# Side-chain swaps in a nanobody against an archaeal TrmB domain protein

The target was the transcription regulator TrmB N-terminal domain-containing protein from Archaea.

Target sequence: MEKSVFLKEEGNTPKNRIWSFLIVHSEYDYSMKDIARFSKVGYTTLKEIWKELRLKNIVVQTRTVGKAKMFRLNLKNPVVNKFTDYYWTVVDSVVRRENNVEEQNQHGSPSIGAIPVSARHF

Starting nanobody: AVQLQASGGGFVQPGGSLRLSCAASGFTPGIVFMGWFRQAPGKEREFVSYIRRSGGKTYYEDSVKGRFTISRDNSKNTVYLQMNSLRAEDTATYYCAAHVIDALDFRLKRYWGQGTQVTVSS

Co-folded model of the target and the binder:
């Protein structure tokens, strides 16, 4: 199985793991501690990355619950939207190929049969 | 790991309806898709329907479009399959499935629940 182009070039870094979590859970807000835990990133490392993410408007604070500030992906940012669309396009195409949805509808469909397995990771 | 519990199968006459449920537990934050496959005796397990966790985009196998509706309740980590206008060829063991994206390497993993029998007969 080939690795995705994104992972080969960007690596499995704390920043990339944070991006993946935020994209997958973009409909909800989370505390920084929960984001660190689910992304498998140390909290101190997350705090340093978070400075950049806030500065670039990649994340937005939505509310405060007790002492915890809650955040989610800023889908109003056009760059965030383009990256999120790409992410889901790759995931959707891999899931369709594994389920043979387009191939069952049209034998030999070029759109599914042309996508290599490595593209499902990016 | 993710555990999936499917229920709601049964015996029904042609033209009847059934509603399947599948509840996920364990590491549910990584789930990107949940849905249904089915397996008739002597045949391979085949795709029926999926729903994406983010945005709720739905996918259906062509033979069930217009008759089956997949929906979700994210607060309960549960998906439902409403099956209307059932036909003899819908007879199968129905399996809940979930696709989980690995936060560390971005690979998709598929988990299966136990099957629930749907029998459509006069």
């Amino acid at each position: 199985m080939e690795k995705s182009v994104f992972l080969k070039e960007e690596g499995n870094t704390p920043k990339n793991r944070i991006w993946s979590f935020l994209i997958v859970h973009s409909e909800y807000d989370y505390s920084m501690k929960d984001i660190a835990r689910f992304s498998k990133v140390g909290y101190t490392t997350l705090k340093e990355i978070w400075k950049e993410l806030r500065l670039k408007n990649i994340v937005v604070q939505t509310r405060t619950v007790g002492k915890a500030k809650m955040f989610r992906l800023n889908l109003k940012n056009p760059v965030v939207n383009k990256f999120t669309d790409y992410y889901w396009t790759v995931v959707d195409s891999v899931v369709r190929r594994e389920n043979n949805v387009e191939e069952q509808n049209q034998h030999g469909s070029p759109s599914i049969g042309a996508i290599p397995v490595s593209a499902r990771h990016f | 790991a993710v555990q999936l519990q499917a229920s709601g199968g049964g015996f029904v006459q042609p033209g009847g309806s059934l509603r399947l449920s599948c509840a996920a537990s364990g590491f549910t934050p990584g789930i990107v898709f949940m849905g249904w496959f089915r397996q008739a005796p002597g045949k391979e397990r085949e795709f029926v329907s999926y729903i994406r966790r983010s945005g709720g985009k739905t996918y259906y196998e062509d033979s069930v479009k217009g008759r089956f509706t997949i929906s979700r309740d994210n607060s309960k980590n549960t998906v439902y399959l409403q099956m209307n206008s059932l036909r003899a060829e819908d007879t199968a063991t129905y399996y809940c499935a979930a696709h989980v994206i690995d936060a560390l390497d971005f690979r998709l993993k598929r988990y299966w629940g136990q099957g629930t029998q749907v029998t459509v007969s006069s």

None of these binders was made or assayed, so every structure and every effect on binding is a prediction.

## P29→G, I31→Q, Y59→K and D105→T

The first variant combined P29→G and I31→Q in the binder's CDR1, Y59→K in CDR2 and D105→T in CDR3, and was about as likely to bind as the start, by the model. Neither design could be placed reliably on the target, so contacts offered no explanation. The starting design was retained.

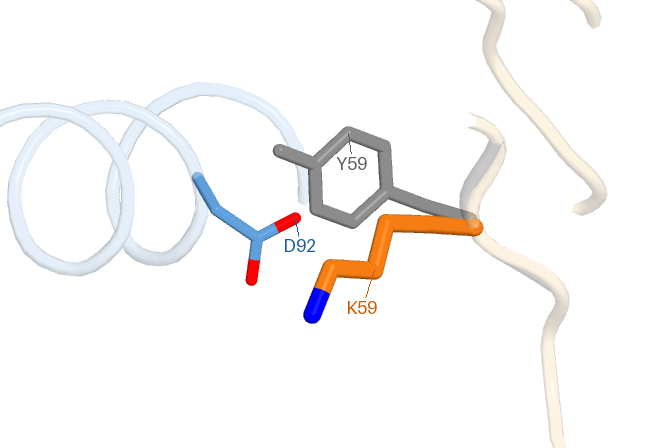
Binder swap Y59→K near target D92, with the old binder laid onto the new pose (old side chain gray, new orange, target residues blue). Throughout, dashed lines are the polar contacts of just the one model drawn; the text follows the consensus of the predictions, so the two can differ.

## L104→M and R110→H

Two CDR3 swaps, L104→M and R110→H, left the predicted chance of binding essentially unchanged. The binder still had no defined position on the target, and both were dropped.

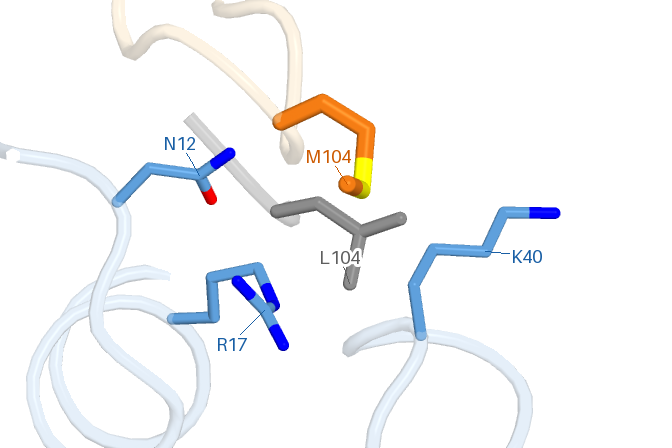
L104→M beside target N12, R17 and K40.

## F106→L

With F106→L in CDR3, the nanobody was more likely to bind, by the model, and became the best design so far. It now took up a definite pose, in which L106 formed a main-chain hydrogen bond with the backbone of target V5 and rested against target F6, N16 and R17. Leucine probably fitted between this target loop and helix more easily than a rigid ring, letting the backbones meet.

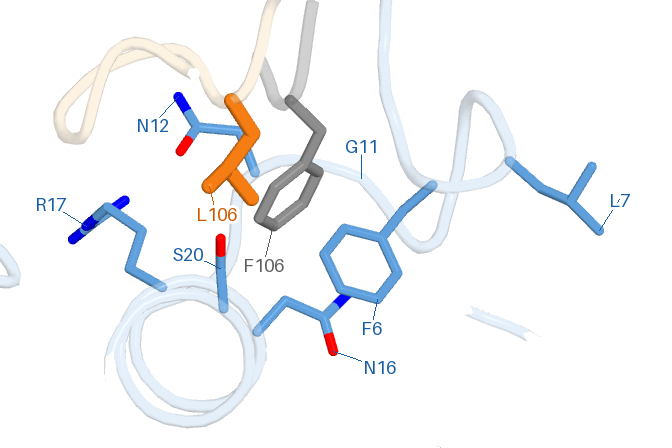
F106→L among target F6, N12, N16 and R17.

## P29→S and R107→W

Pairing P29→S with R107→W made binding far less likely in the model, and the pair was rejected. Binder P29 had lain against target H25 and hydrogen-bonded to it through the backbone, while R107 had only grazed target K3 and S4. The variant had no dependable pose, and this comparison could not separate the two swaps.

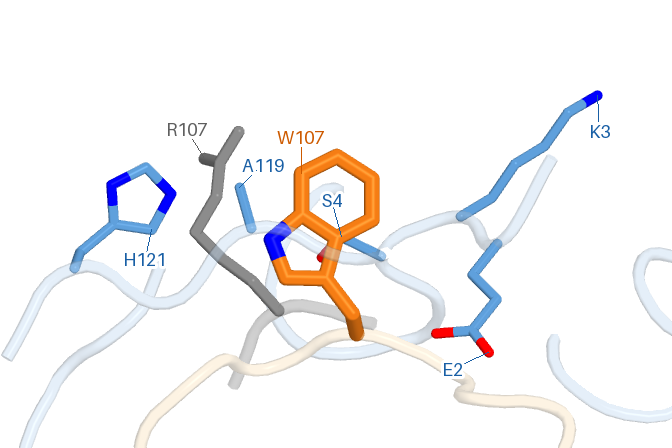
R107→W near target E2, K3 and S4.

## R52→I

The CDR2 variant R52→I was much less likely to bind, by the model. Binder R52 had leaned on target W88, and with isoleucine no clear docking remained. A short, branched side chain presumably lacked arginine's reach across the indole ring and its charge near the acidic target D92. Arginine stayed.

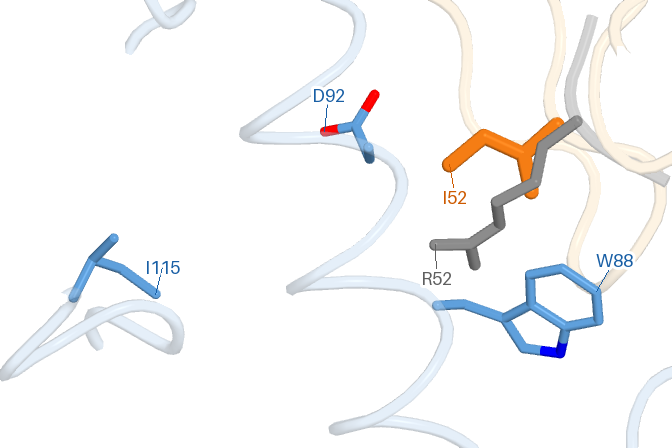
R52→I with target W88 and D92.

## G30→I

Swapping G30→I in CDR1 sharply lowered the modelled likelihood of binding. The glycine had only brushed target H25, yet its replacement left the binder without a settled position. There may have been no room for a side chain, or the loop may have needed glycine's backbone freedom. The swap was discarded.

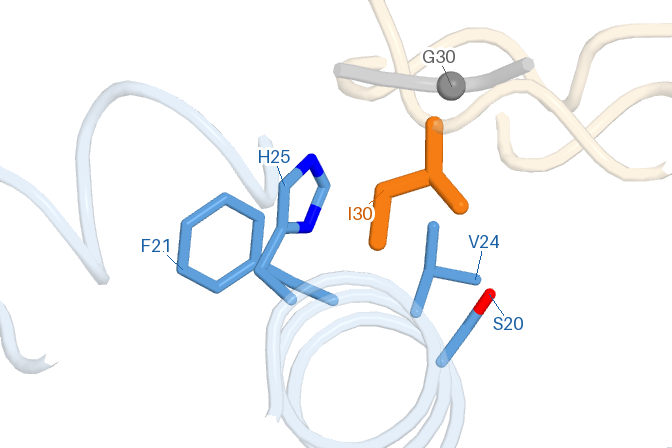
G30→I, laid onto the earlier design's pose, near target F21, V24 and H25.

## V32→Q

By the model, V32→Q in CDR1 was far less likely to bind than the best design so far, and it was set aside. Valine had bridged target V24 and W88, whereas the variant could not be docked with confidence. Burying a longer, polar amide between those hydrophobic residues was probably costly.

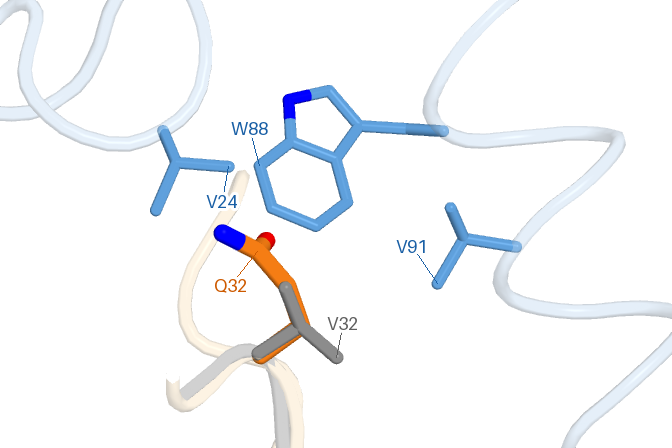
V32→Q, overlaid on the earlier design's pose, with target V24, W88 and V91.

## I101→L

The CDR3 swap I101→L also made predicted binding much less likely. Isoleucine had sat against target V5 and Y87, but its isomer gave no reliable complex. Since size and hydrophobicity hardly changed, branching at the β-carbon may have been what suited this site. I101 was kept.

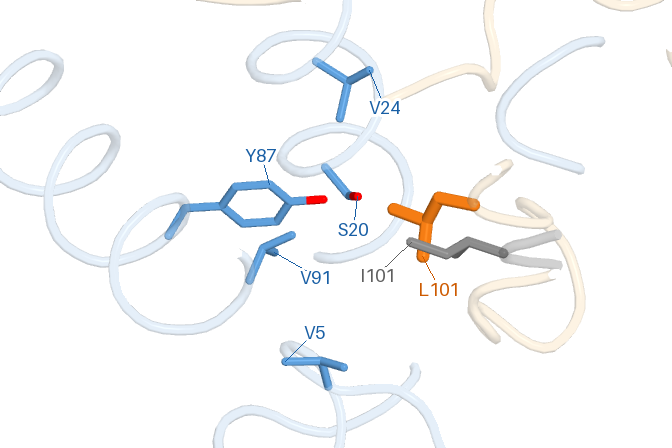
I101→L among target V5, Y87 and V91.

## G30→Y

A variant carrying G30→Y was far less likely to bind, by the model, and was not pursued. The pose that had put G30 just within reach of target H25 was no longer well defined. An aromatic residue thus fared like the aliphatic one, again suggesting a need for glycine's small size or flexibility.

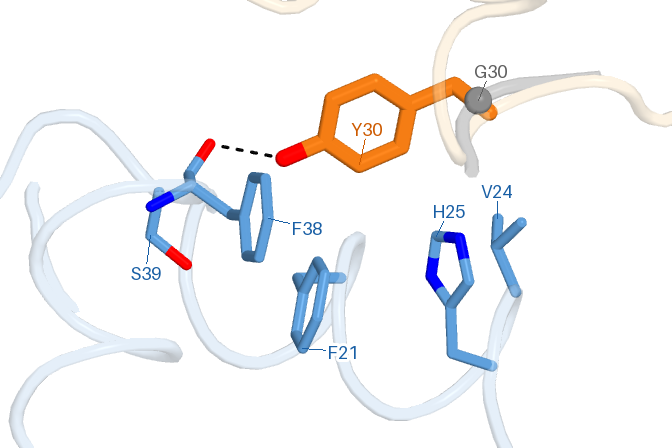
G30→Y near target F21, H25 and F38.

## P29→Y

P29→Y raised the computed likelihood of binding and was carried forward. Tyrosine gave up proline's backbone hydrogen bond to target H25, but stayed against that residue and also reached target F38. Elsewhere, binder K109 gained a contact with target E2. The larger ring plausibly covered more of the aromatic patch on the target's helices.

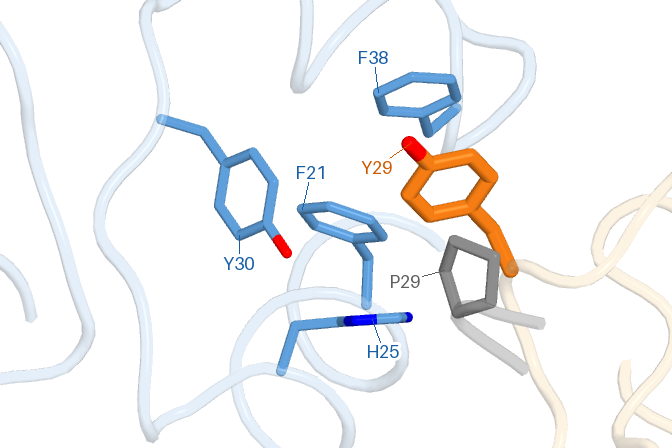
P29→Y beside target F21, H25 and F38.

## G55→H

After G55→H in CDR2, the model found binding far less likely, so glycine remained. G55 had made only glancing contact with target E27, and the variant lacked a trustworthy pose. So slight a contact did not explain the loss, though the loop may have depended on a turn that favors glycine.

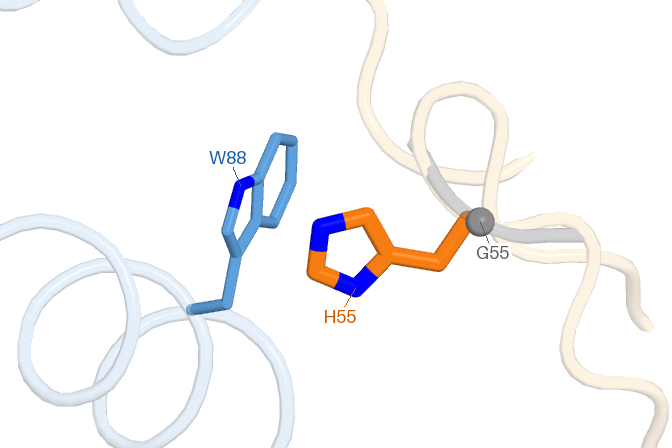
G55→H, superposed on the earlier design's pose, near target W88.

## A103→F

The CDR3 variant A103→F was more likely to bind, by the model, and became the best design so far. Alanine had skimmed target R17, F38, S39 and K40, while phenylalanine settled against target S20, F21, V24 and S39. The ring appeared to fill a largely nonpolar space that a methyl group left open. Binder K109 lost its contact with target E2.

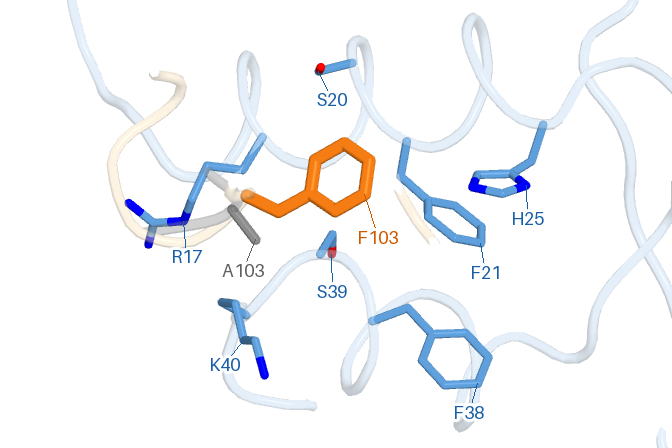
A103→F among target S20, F21, F38 and S39.

## Y29→S, F33→A, S54→I and I101→V

Together, Y29→S, F33→A, S54→I and I101→V improved the modelled chance of binding, and all four were adopted. In CDR2, S54 had contacted only target W88, whereas I54 also reached target V24 and E27, extending the nonpolar cover.

The other swaps reduced packing. S29 traded tyrosine's contacts with target H25 and F38 for a backbone hydrogen bond to H25, and binder F27 also left F38. A33 scarcely reached target V95, where phenylalanine had covered target V91, D92 and V95. V101 lost target V5 and lay loosely near target S20, V24 and Y87. No single swap could be credited.

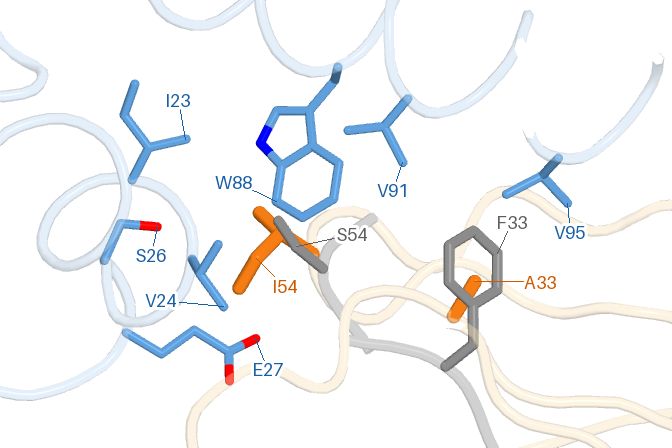
S54→I and F33→A with target V24, E27, W88, V91 and V95.

## S29→Y and V101→I

Reversing two of those swaps, through S29→Y and V101→I, made binding more likely again in the model and gave a new best design so far. Y29 exchanged serine's backbone hydrogen bond for packing against target F21, H25 and F38, and I101 regained target V5. These gains apparently outweighed losing a hydrogen bond from binder Y59 to target D92 and a contact between binder F103 and target V24. The design now differed from the A103→F variant only by F33→A and S54→I, which were therefore favorable as a pair.

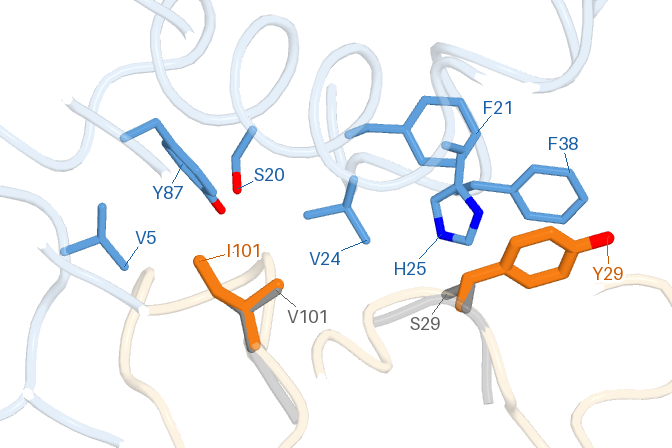
S29→Y and V101→I with target V5, F21, H25 and F38.

## R53→P

R53→P in CDR2 left the nanobody far less likely to bind, by the model, and was rejected. Arginine had hydrogen-bonded to the backbone of target V24. Proline made no lasting contact, and the binder docked differently. It cannot donate a hydrogen bond, and its ring may also have distorted the loop.

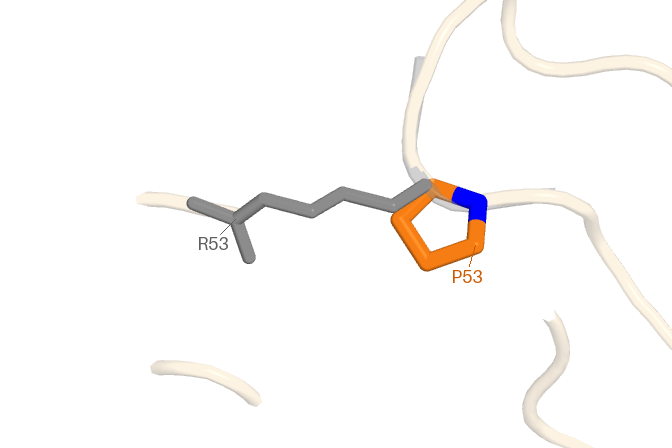
R53→P, with the old binder laid onto the new pose and no target residue close enough to draw.

## Y29→L and L104→S

The variant with Y29→L and L104→S was about as likely to bind as the best design so far, by the model, and did not replace it. L29 held target H25 and F38 but not F21. S104 preserved the backbone hydrogen bond to target N12 and the contact with target K40, while losing the bond to target R17. Binder F103 regained target V24, and binder L106 lost target N12. Both positions seemed tolerant, although opposing effects could have cancelled.

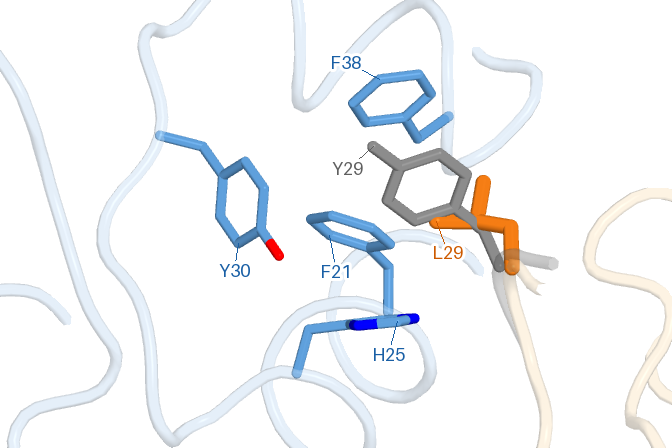
Y29→L beside target F21, H25 and F38.

## L108→Q

With L108→Q in CDR3, the predicted likelihood of binding fell steeply, and the swap was dropped. Leucine had paired its backbone with that of target K3 and nestled against target V5, V91 and V94. Glutamine, probably too polar for this valine cluster, touched only target V101 in a shifted pose. Binder F47 lost target N99 and V101, and binder Y59 moved from V101 to target D92. Neither its hydrogen bond there nor a new salt bridge from binder R110 to target E98 compensated.

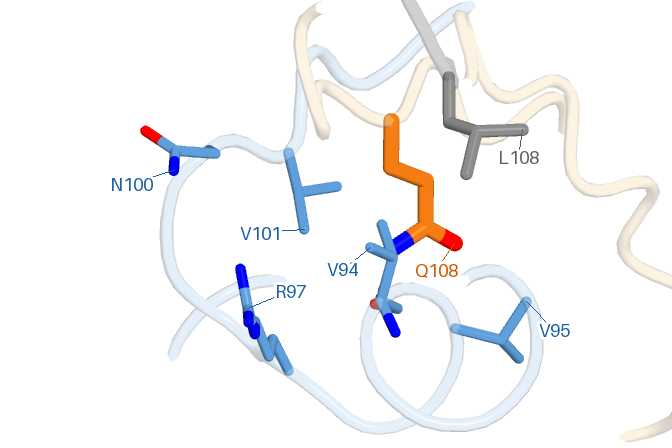
L108→Q near target V94, V95 and V101, with the old binder laid onto the new pose.

## The design with P29→Y, F33→A, S54→I, A103→F and F106→L

The best design overall carried these five swaps and was far more likely to bind than the start, by the model, with a confidently predicted interface.

Final nanobody: AVQLQASGGGFVQPGGSLRLSCAASGFTYGIVAMGWFRQAPGKEREFVSYIRRIGGKTYYEDSVKGRFTISRDNSKNTVYLQMNSLRAEDTATYYCAAHVIDFLDLRLKRYWGQGTQVTVSS

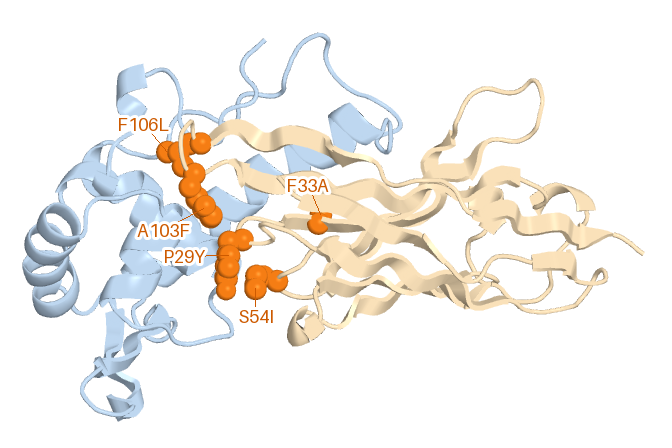
The final complex, with the target pale blue, the binder pale orange and side chains that differ from the start as orange spheres.

The predictions favored closely fitted hydrophobic side chains in the binder's CDR3: leucines at 106 and 108, whose backbones paired with the target's N-terminal loop, phenylalanine at 103 against target F21, and a β-branched residue at 101, probably isoleucine. In CDR1 they favored valine at 32 and tyrosine, or perhaps leucine, at 29 over target H25 and F38. In CDR2 they favored R52, which lay on target W88 and finally formed a salt bridge with target D92, and R53, which bonded to the backbone of target V24. Binder I54 was supported only together with A33. Polar contacts from binder R72 and N74 to target E27, and from binder H99 and R110 to target E98, bordered this core but were not probed singly.

The predictions argued against bulky replacements for binder G30 and G55, glutamine at the hydrophobic positions 32 and 108, isoleucine at 52, proline at 53, leucine at 101 and phenylalanine at 106. Tryptophan at 107 was also suspect, since the serine at 29 that accompanied it was tolerated in another variant, and R107 formed a salt bridge with target E2 in the final design.